# Antibody changes against a glutaredoxin domain-containing protein

The target is a glutaredoxin domain-containing protein from unclassified Caudoviricetes: MKALIYSKQLCNYCVKAKALLEERGVSFELVDCTFSTELTKEMMNRSGQKTFPQIFLDGVHIGGCDDLVALDQSGGLIAG

The starting antibody Fv, numbered sequentially along each chain, is: VH: QVQLVQSGAEVKKPGASVKVSCKASGYTSTKYVFQWVRQAPGQGLEWMGEIKYYEDYEEYTENFKDRVTMTRDTSTSTVYMELSSLRSEDTAVYYCARLDSNLVLNTVDFVWGQGTLVTVSS VL: DIQMTQSPSSLSASVGDRVTITCGASENVDDDLNWYQQKPGKAPKLLIYGASYLLDGVPSRFSGSGSGTDFTLTISSLQPEDFATYYCQNNYYEDYTFGQGTKVEIK

Computed backbone of the complex, before any changes:
């Protein structure tokens, strides 16, 4: 399982989501959207959302931090 | 410890320009931005814009975009903010601040200069 | 620009009191809300970002809450060194608008 997380500076939920992925040993790539109109548009186009973070698992959009927590509580986060 | 030292107070006439410097000393990371914030006497804080130190990127708030220019000199570890067409309402203390936010390590290092008083009077 | 409105503009309180300051945004800023403390003649100091994330070294009596358009800074037991002006600021996208400030005076 490989995650992609769109993140930015001064974002509490971005910190929480990253910490959860680390705790579960999920491999991830972090996309830093701080002051990047291009990367922010990419995130919005792919997710249909304006908020941070936005998380993809194996290319599938799962949502933001709350959605990642919900998936984790159901046992859906797999190391690797 | 990182310190930001700003240039000294200035007195200007309406219509002139002012250029405030902000020099970083001590150890610095390679990925950070400098922000500029001003505060008129007895008033609140006003964010003016920012400049990335190692990239060609500047962003200015709408209120200042036509009058402000931010530049950098990496050889002297210094950033500059220049405000043109000064008016009396531009009288303020101008702060530079360095934000170093490491998203991998979840760290935030936010350091402020001492402020530079710019007085605009006829 | 997103307008940030703080309430109250000033307050007086005694050491040990619980102090609450509110900040309203003119439009949704999610959790992109920061709180700063500024003492006279000094640069501002960031206390909280992301509405509720307390920076290292900030006393635990400070806390933040809220999301969307309504936010609160709470000082659970006011100390003499908390005598300052407090500012909220959103960082929703690239809008870095500050509130007008709340001055906290010790009786």
């Amino acid at each position: 399982m490989k995650a992609l997380i769109y993140s930015k500076q001064l974002c509490n939920y971005c910190v929480k989501a990253k910490a959860l992925l680390e705790e579960r040993g999920v491999s991830f790539e972090l996309v830093d959207c701080t002051f990047s109109t291009e990367l922010t548009k990419e995130m919005m186009n792919r997710s249909g959302q304006k908020t941070f973070p936005q998380i993809f698992l194996d290319g599938v959009h799962i949502g933001g931090c709350d959605d990642l927590v919900a998936l984790d509580q159901s046992g859906g986060l797999i190391a690797g | 410890q990182v310190q930001l030292v700003q240039s000294g107070a200035e007195v200007k006439k309406p219509g002139a320009s002012v250029k405030v410097s902000c020099k970083a000393s001590g150890y610095t990371s390679t990925k950070y931005v400098f922000q500029w914030v001003r505060q008129a006497p007895g008033q609140g804080l006003e964010w003016m814009g920012e400049i990335k130190y190692y990239e060609d990127y500047e962003e200015y708030t709408e209120n200042f975009k036509d009058r402000v220019t931010m530049t950098r000199d990496t050889s002297t570890s210094t950033v500059y903010m220049e405000l043109s067409s000064l008016r009396s309402e531009d009288t303020a203390v101008y702060y530079c601040a360095r934000l170093d936010s490491n998203l991998v390590l979840n760290t935030v290092d936010f350091v402020w200069g001492q402020g530079t008083l710019v007085t605009v009077s006829s | 620009d997103i307008q940030m409105t703080q309430s109250p503009s000033s307050l007086s309180a005694s050491v040990g009191d619980r102090v609450t300051i509110t900040c309203g945004a003119s439009e949704n800023v999610d959790d992109d809300l920061n709180w700063y403390q500024q003492k006279p003649g000094k640069a501002p100091k960031l206390l909280i970002y992301g509405a509720s994330y307390l920076l290292d070294g900030v006393p635990s009596r400070f806390s933040g809450s809220g999301s969307g358009t309504d936010f609160t800074l709470t000082i659970s037991s006011l100390q003499p060194e908390d005598f300052a002006t407090y500012y909220c600021q959103n960082n929703y996208y690239e809008d870095y608008t500050f509130g007008q400030g709340t001055k906290v005076e010790i009786k």

Every structure and binding outcome here is a computational prediction rather than a measurement.

## Variant 1

What follows from glutamine in place of light Asp30 and arginine in place of light Tyr49?

The calculation strongly disfavors the pair. In the parent, the best design so far, Asp30 rests against target Thr51 and framework Tyr49 against target Leu10 and Cys11. Arginine may suit that nonpolar patch poorly, but the variant has no reliable pose to examine.

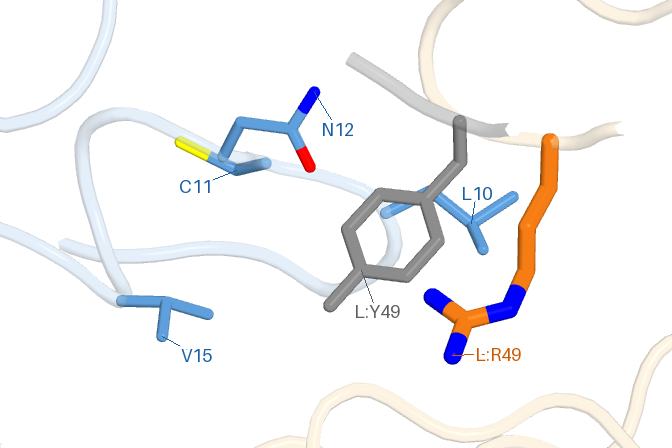
Arginine in place of light Tyr49 near target Leu10 and Cys11, with the old side chain gray, the new orange and target residues blue. Here and below, any dashes link polar atoms that lie close in one sampled model; the description keeps to bonds found in a majority of the models.

## Variant 2

How does glycine in place of light Tyr49 fare with leucine in place of light Tyr93?

The modelled interface deteriorates. Glycine only grazes target Leu10, while leucine gives up Tyr93's packing on target Met44 and Lys50 and its hydrogen bond to the Lys50 backbone. Either missing ring could be responsible.

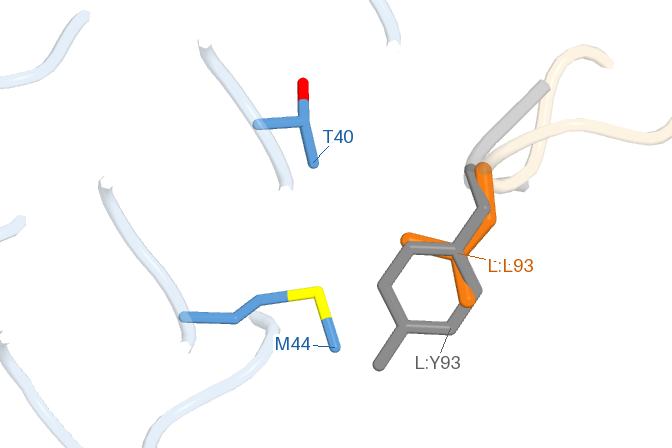
Leucine in place of light Tyr93 near target Thr40 and Met44, with the old binder overlaid on the new pose.

## Variant 3

What does tyrosine in place of light Asn91, in CDR-L3, do?

It is disfavored by the calculation. Asn91's backbone hydrogen bond to target Lys8 gives way to packing on Lys8 and Leu10 and a bond to the Leu10 backbone. Light Ser52 loses its bond to target Asn12, though the contacts do not clearly explain the decline.

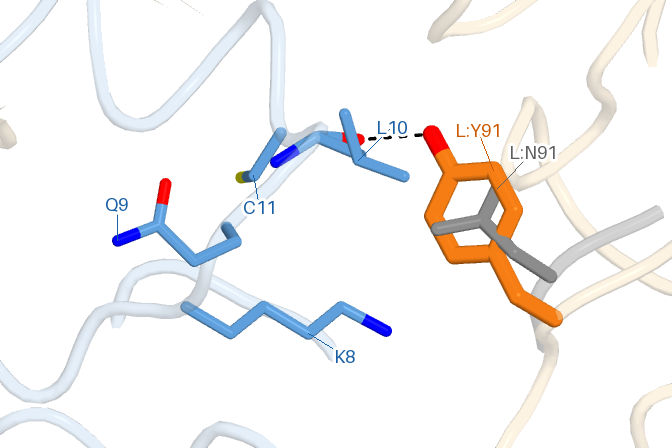
Tyrosine in place of light Asn91 beside target Lys8 and Leu10.

## Variant 4

What about serine in place of heavy Asp100 and arginine in place of light Tyr53?

The modelled interface improves greatly, making this the new parent. Tyr53 simply packed on target Asn12; arginine, long and rich in donors, also hydrogen-bonds to it and reaches Val15 on the same helix. Ser100 brushes target Gln9 and Phe35, where aspartate had no stable contact, and heavy Glu55 engages target Thr37 and Glu38. Neither change can be credited alone.

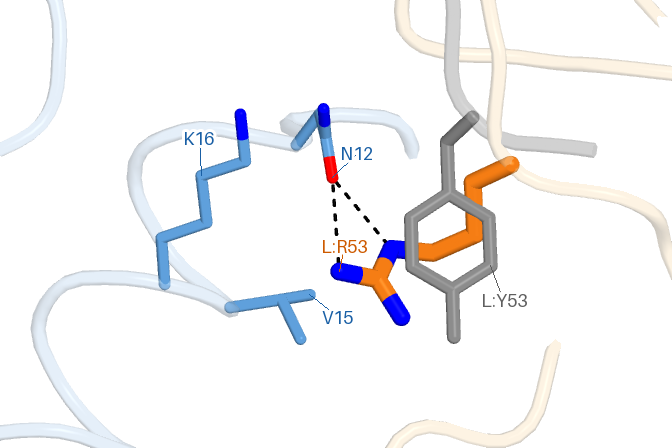
Arginine in place of light Tyr53 beside target Asn12 and Val15.

## Variant 5

How do tryptophan in place of heavy Tyr32 and serine in place of heavy Glu55 perform?

They are heavily disfavored by the calculation. Serine, perhaps too short, loses Glu55's hydrogen bonds to target Ser36, Thr37 and Glu38. Tryptophan drops Tyr32's faint contact with target Phe35, and the pose shifts, taking heavy Lys31 and Val33 off that ring.

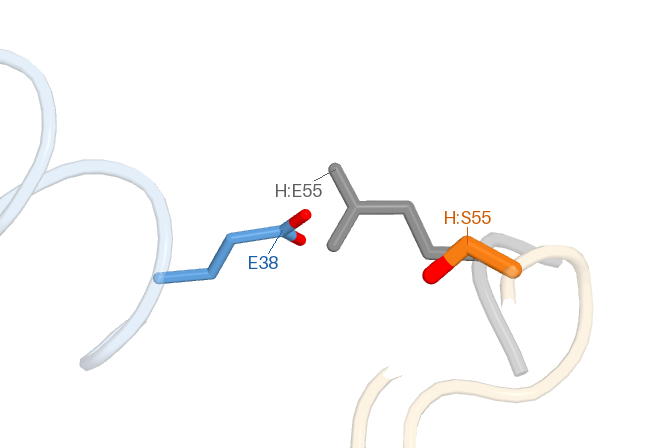
Serine in place of heavy Glu55 near target Glu38, with the old binder overlaid on the new pose.

## Variant 6

What comes of arginine in place of heavy Lys52, glycine in place of heavy Ser101 and lysine in place of light Tyr96?

The calculation favors the trio, which becomes the parent. Lys52 bonded to the target Thr34 backbone; arginine instead lies against Phe35 and bonds to Thr37, plausibly helped by its flat guanidinium group. Glycine surrenders Ser101's bond to target Asp32, and position 96 makes no lasting contact either way. Their separate contributions are unknown.

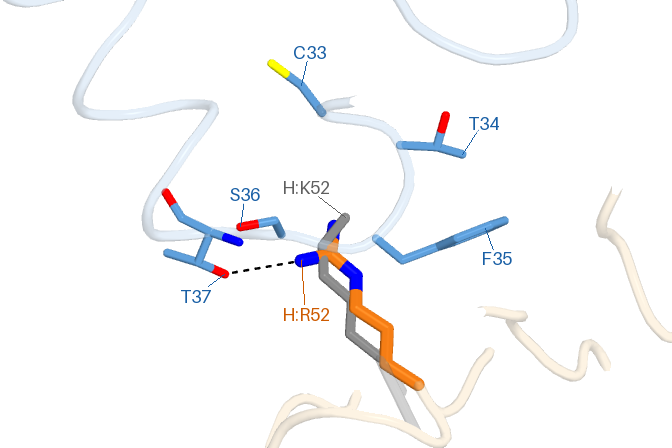
Arginine in place of heavy Lys52 beside target Phe35 and Thr37.

## Variant 7

What is the effect of leucine in place of heavy Glu55, in CDR-H2?

The modelled interface deteriorates. Glutamate hydrogen-bonds to the side chain and backbone of target Thr37, whereas leucine merely skims the area. Together with the serine variant, this suggests that the site needs both reach and a hydrogen-bond acceptor.

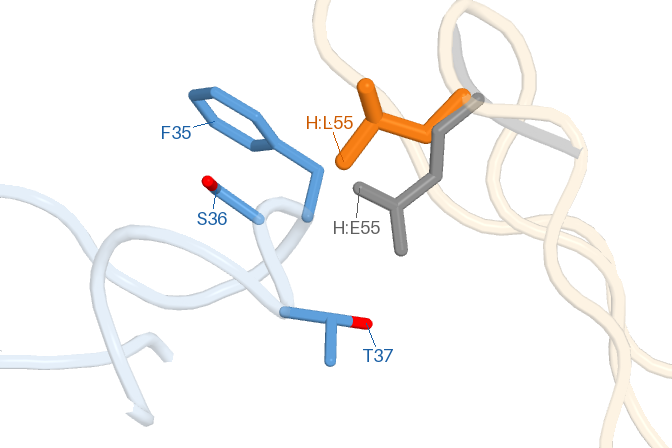
Leucine in place of heavy Glu55 near target Ser36 and Thr37.

## Variant 8

Where do tyrosine in place of heavy Leu103 and asparagine in place of light Asp31 lead?

The modelled interface deteriorates sharply. Leu103, in CDR-H3, nestles against target Ser7, Lys8, Gln9, Leu30 and Asp32; tyrosine retains only Leu30 and Asp32. Backbone bonds from heavy Val104 to target Lys18 and heavy Thr107 to target Gln9 also disappear. Asn31 preserves the packing on target Tyr13, so tyrosine seems the likelier cause.

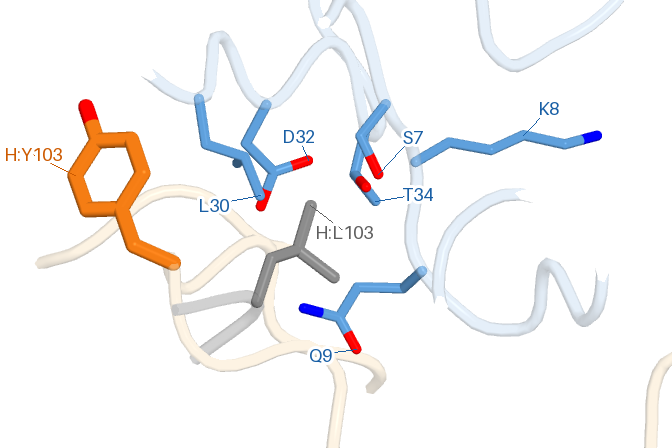
Tyrosine in place of heavy Leu103 near target Leu30 and Asp32.

## Variant 9

What happens with serine in place of heavy Asn102?

The modelled interface is essentially unchanged, and the parent stays. Both small polar residues only brush target Gln9, so little seems to be at stake.

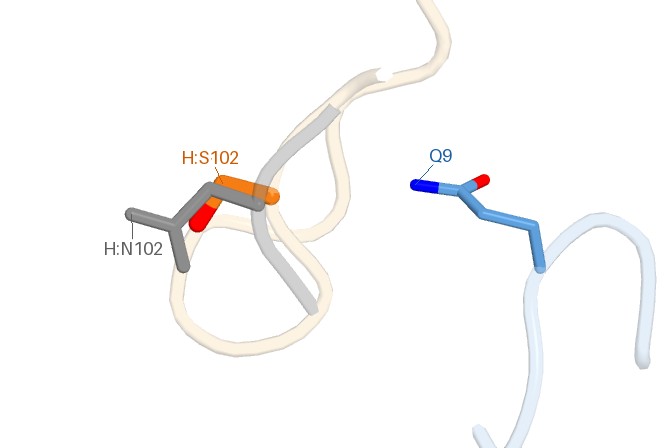
Serine in place of heavy Asn102 near target Gln9.

## Variant 10

How does the design respond to leucine in place of heavy Tyr32, isoleucine in place of heavy Val33 and threonine in place of light Gly50?

This combination is strongly disfavored by the calculation, and no dependable pose emerges. In the parent, Val33 packs on target Phe35, Tyr32 grazes it, and Gly50 forms a backbone bond with target Asn12. Added bulk at 33 or 50 might crowd these sites.

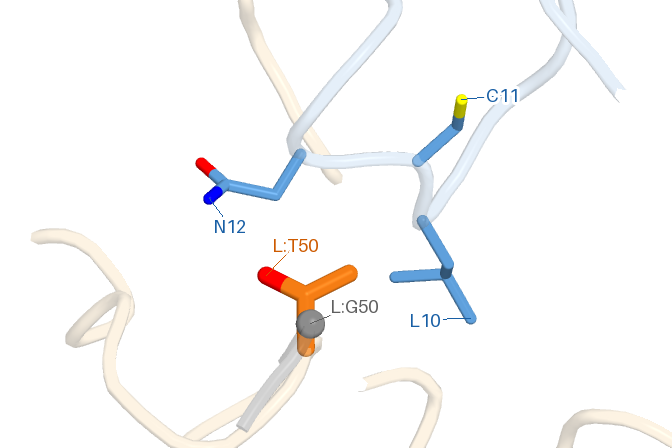
Threonine in place of light Gly50 near target Leu10 and Asn12.

## Variant 11

What does serine in place of light Asp31, in CDR-L1, bring?

The calculation rates it about level with the parent, which is retained. Serine keeps aspartate's packing on target Tyr13 and adds a hydrogen bond, yet brings no evident gain. The negative charge appears dispensable.

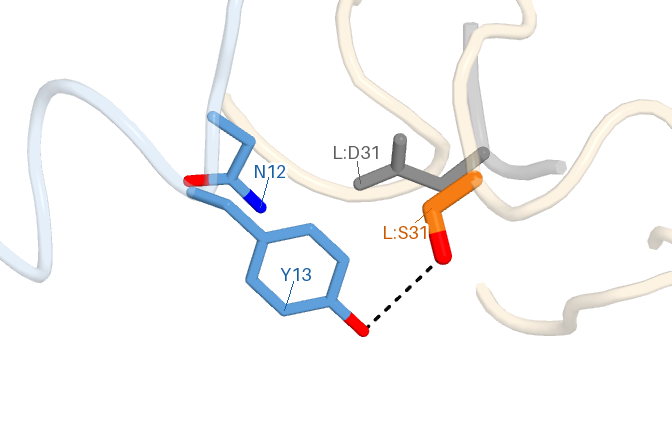
Serine in place of light Asp31 beside target Tyr13.

## Variant 12

How does phenylalanine in place of heavy Leu103 fare?

The calculation disfavors it. Of leucine's contacts, only target Leu30 remains. Both side chains are hydrophobic, so the rigid ring's shape is probably the difficulty.

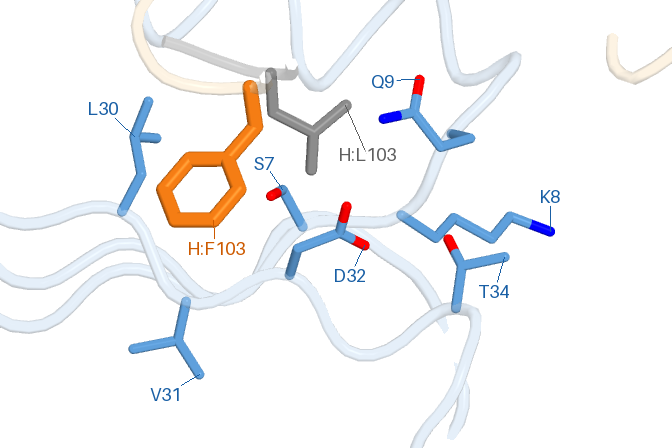
Phenylalanine in place of heavy Leu103 near target Gln9 and Leu30.

## Variant 13

What results from glutamine in place of heavy Leu99, in CDR-H3?

The modelled interface deteriorates. Glutamine still packs on target Leu10 and adds a hydrogen bond to Gln9, but heavy Thr107 loses its backbone bond to that same Gln9. A polar amide may also be a poorer partner for Leu10.

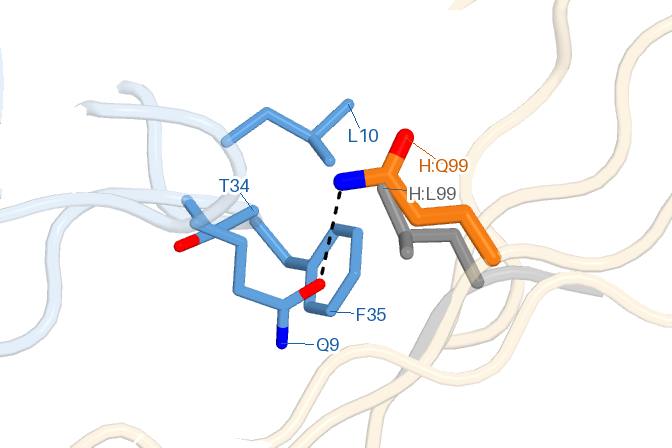
Glutamine in place of heavy Leu99 beside target Gln9 and Leu10.

## Variant 14

What about histidine in place of heavy Leu99, phenylalanine in place of heavy Leu103 and aspartate in place of light Asn91?

The calculation disfavors them by a wide margin, leaving the pose uncertain. Both leucines packed around the target's Lys8–Leu10 loop, which Asn91 lightly touched. Phenylalanine was already unfavorable alone, and the added polarity near Leu10 may compound the loss.

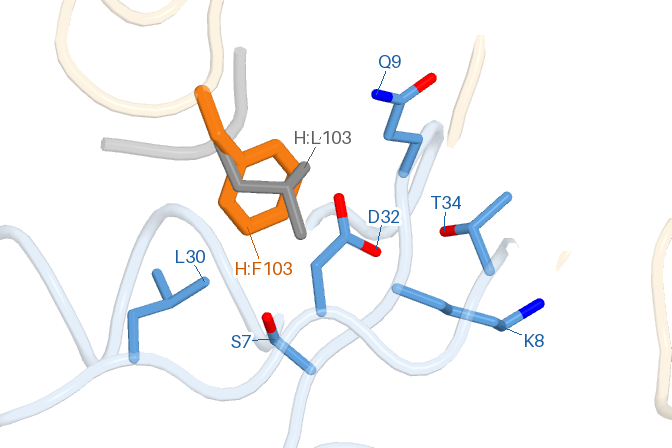
Phenylalanine in place of heavy Leu103 near target Gln9, Leu30 and Asp32.

## Variant 15

What does serine in place of heavy Val33, in CDR-H1, do?

The modelled interface improves, and the change is carried forward. Both residues pack on target Phe35, so the contacts offer no explanation. A smaller, unbranched side chain may leave the ring more room.

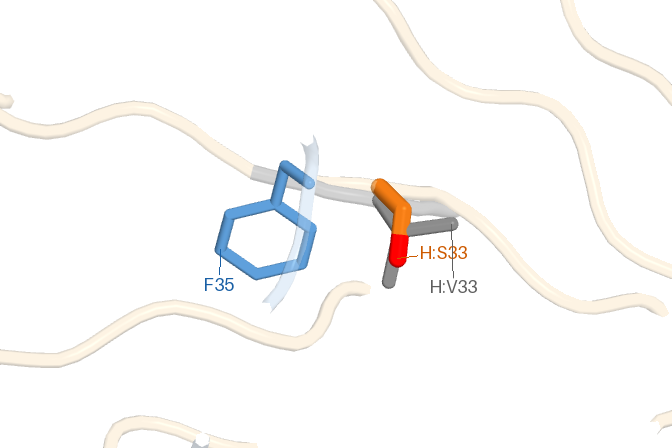
Serine in place of heavy Val33 beside target Phe35.

## Variant 16

How do glycine in place of light Tyr49 and lysine in place of light Tyr92 perform?

The modelled interface deteriorates severely. Glycine again forfeits the packing on target Leu10 and Cys11, and light Arg53 loses its bond to target Asn12. Tyr92 had only a glancing contact with target Thr51, which lysine drops, so Tyr49 looks like the greater loss.

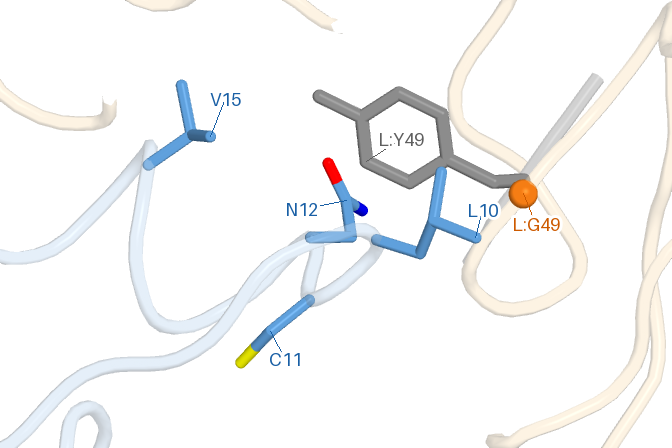
Glycine in place of light Tyr49 near target Leu10 and Cys11.

## Variant 17

What follows from isoleucine in place of heavy Lys31, proline in place of light Asp31 and leucine in place of light Tyr49?

The set is strongly disfavored by the calculation and yields no trustworthy pose. The original residues packed on target Phe35, Tyr13 and the Leu10–Cys11 patch, respectively. Proline could distort CDR-L1, and leucine offers less surface than tyrosine, but the cause is unresolved.

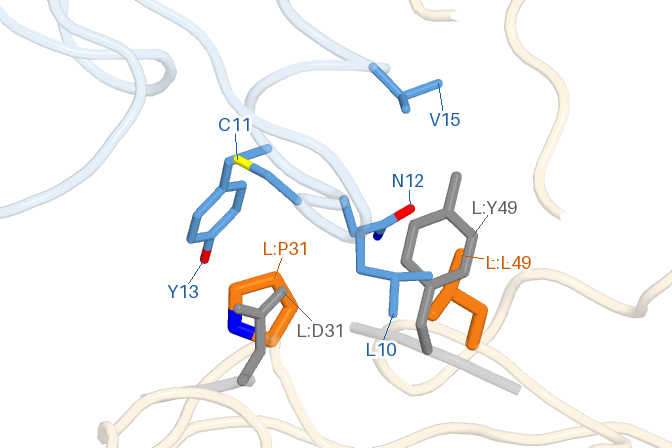
Leucine in place of light Tyr49 and proline in place of light Asp31 near target Leu10, Cys11 and Tyr13.

## Variant 18

What is the effect of tryptophan in place of heavy Leu103?

The calculation disfavors it heavily. Tryptophan keeps leucine's contacts, reaches target Cys14 and Lys18, and makes a backbone bond to Lys18. However, heavy Val104 and Thr107 lose their backbone bonds to target Lys18 and Gln9, suggesting that the bulky ring displaces CDR-H3.

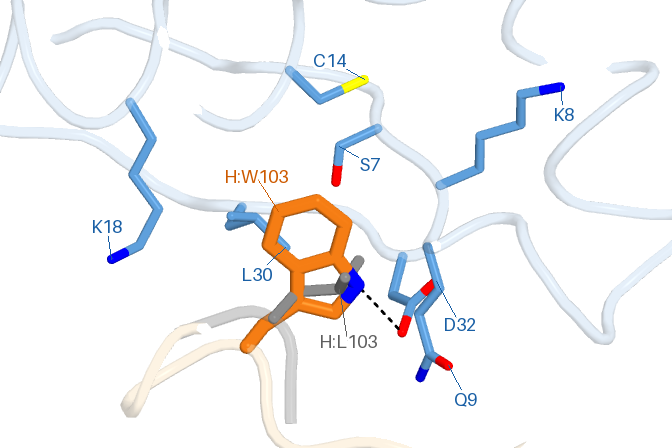
Tryptophan in place of heavy Leu103 among target Gln9, Cys14, Lys18 and Leu30.

## The final design

Variant 15 is the best overall, with a confidently modelled interface that is greatly favored over the start. It carries heavy Ser33, Arg52, Ser100 and Gly101, and light Arg53 and Lys96.

Its sequence is: VH: QVQLVQSGAEVKKPGASVKVSCKASGYTSTKYSFQWVRQAPGQGLEWMGEIRYYEDYEEYTENFKDRVTMTRDTSTSTVYMELSSLRSEDTAVYYCARLSGNLVLNTVDFVWGQGTLVTVSS VL: DIQMTQSPSSLSASVGDRVTITCGASENVDDDLNWYQQKPGKAPKLLIYGASRLLDGVPSRFSGSGSGTDFTLTISSLQPEDFATYYCQNNYYEDKTFGQGTKVEIK

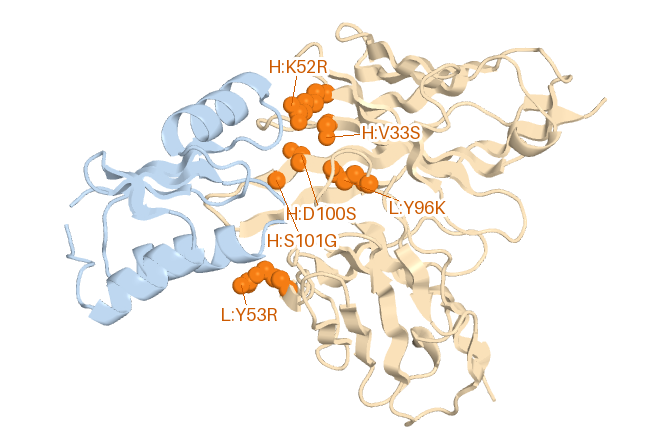
The final complex, with the target pale blue, the binder pale orange and changed side chains as orange spheres.

## What this target wants

The predictions favor nonpolar packing around the target's Lys8–Cys11 loop: heavy Leu99 and Val108 on Leu10, light Tyr49 across Leu10 and Cys11, and heavy Leu103 between the loop and Leu30. Light Asp32 adds a salt bridge to target Lys8, while heavy Val104 and Thr107 make backbone bonds to target Lys18 and Gln9.

Polar partners are favored on either side. Light Gly50, Ser52 and Arg53 bond to target Asn12, and heavy Glu55 and Arg52 to target Thr37, although both arginines arrived alongside other changes. Beside target Phe35, serine is preferred to valine at heavy 33.

The predictions argue against aromatic rings at heavy 103, glutamine at heavy 99, tyrosine at light 91 and losing the carboxylate at heavy 55. Every variant lacking light Tyr49 is also disfavored, though none tests it alone. Heavy 102 and light 31 tolerate serine, and an extra contact is no guarantee of better predicted binding.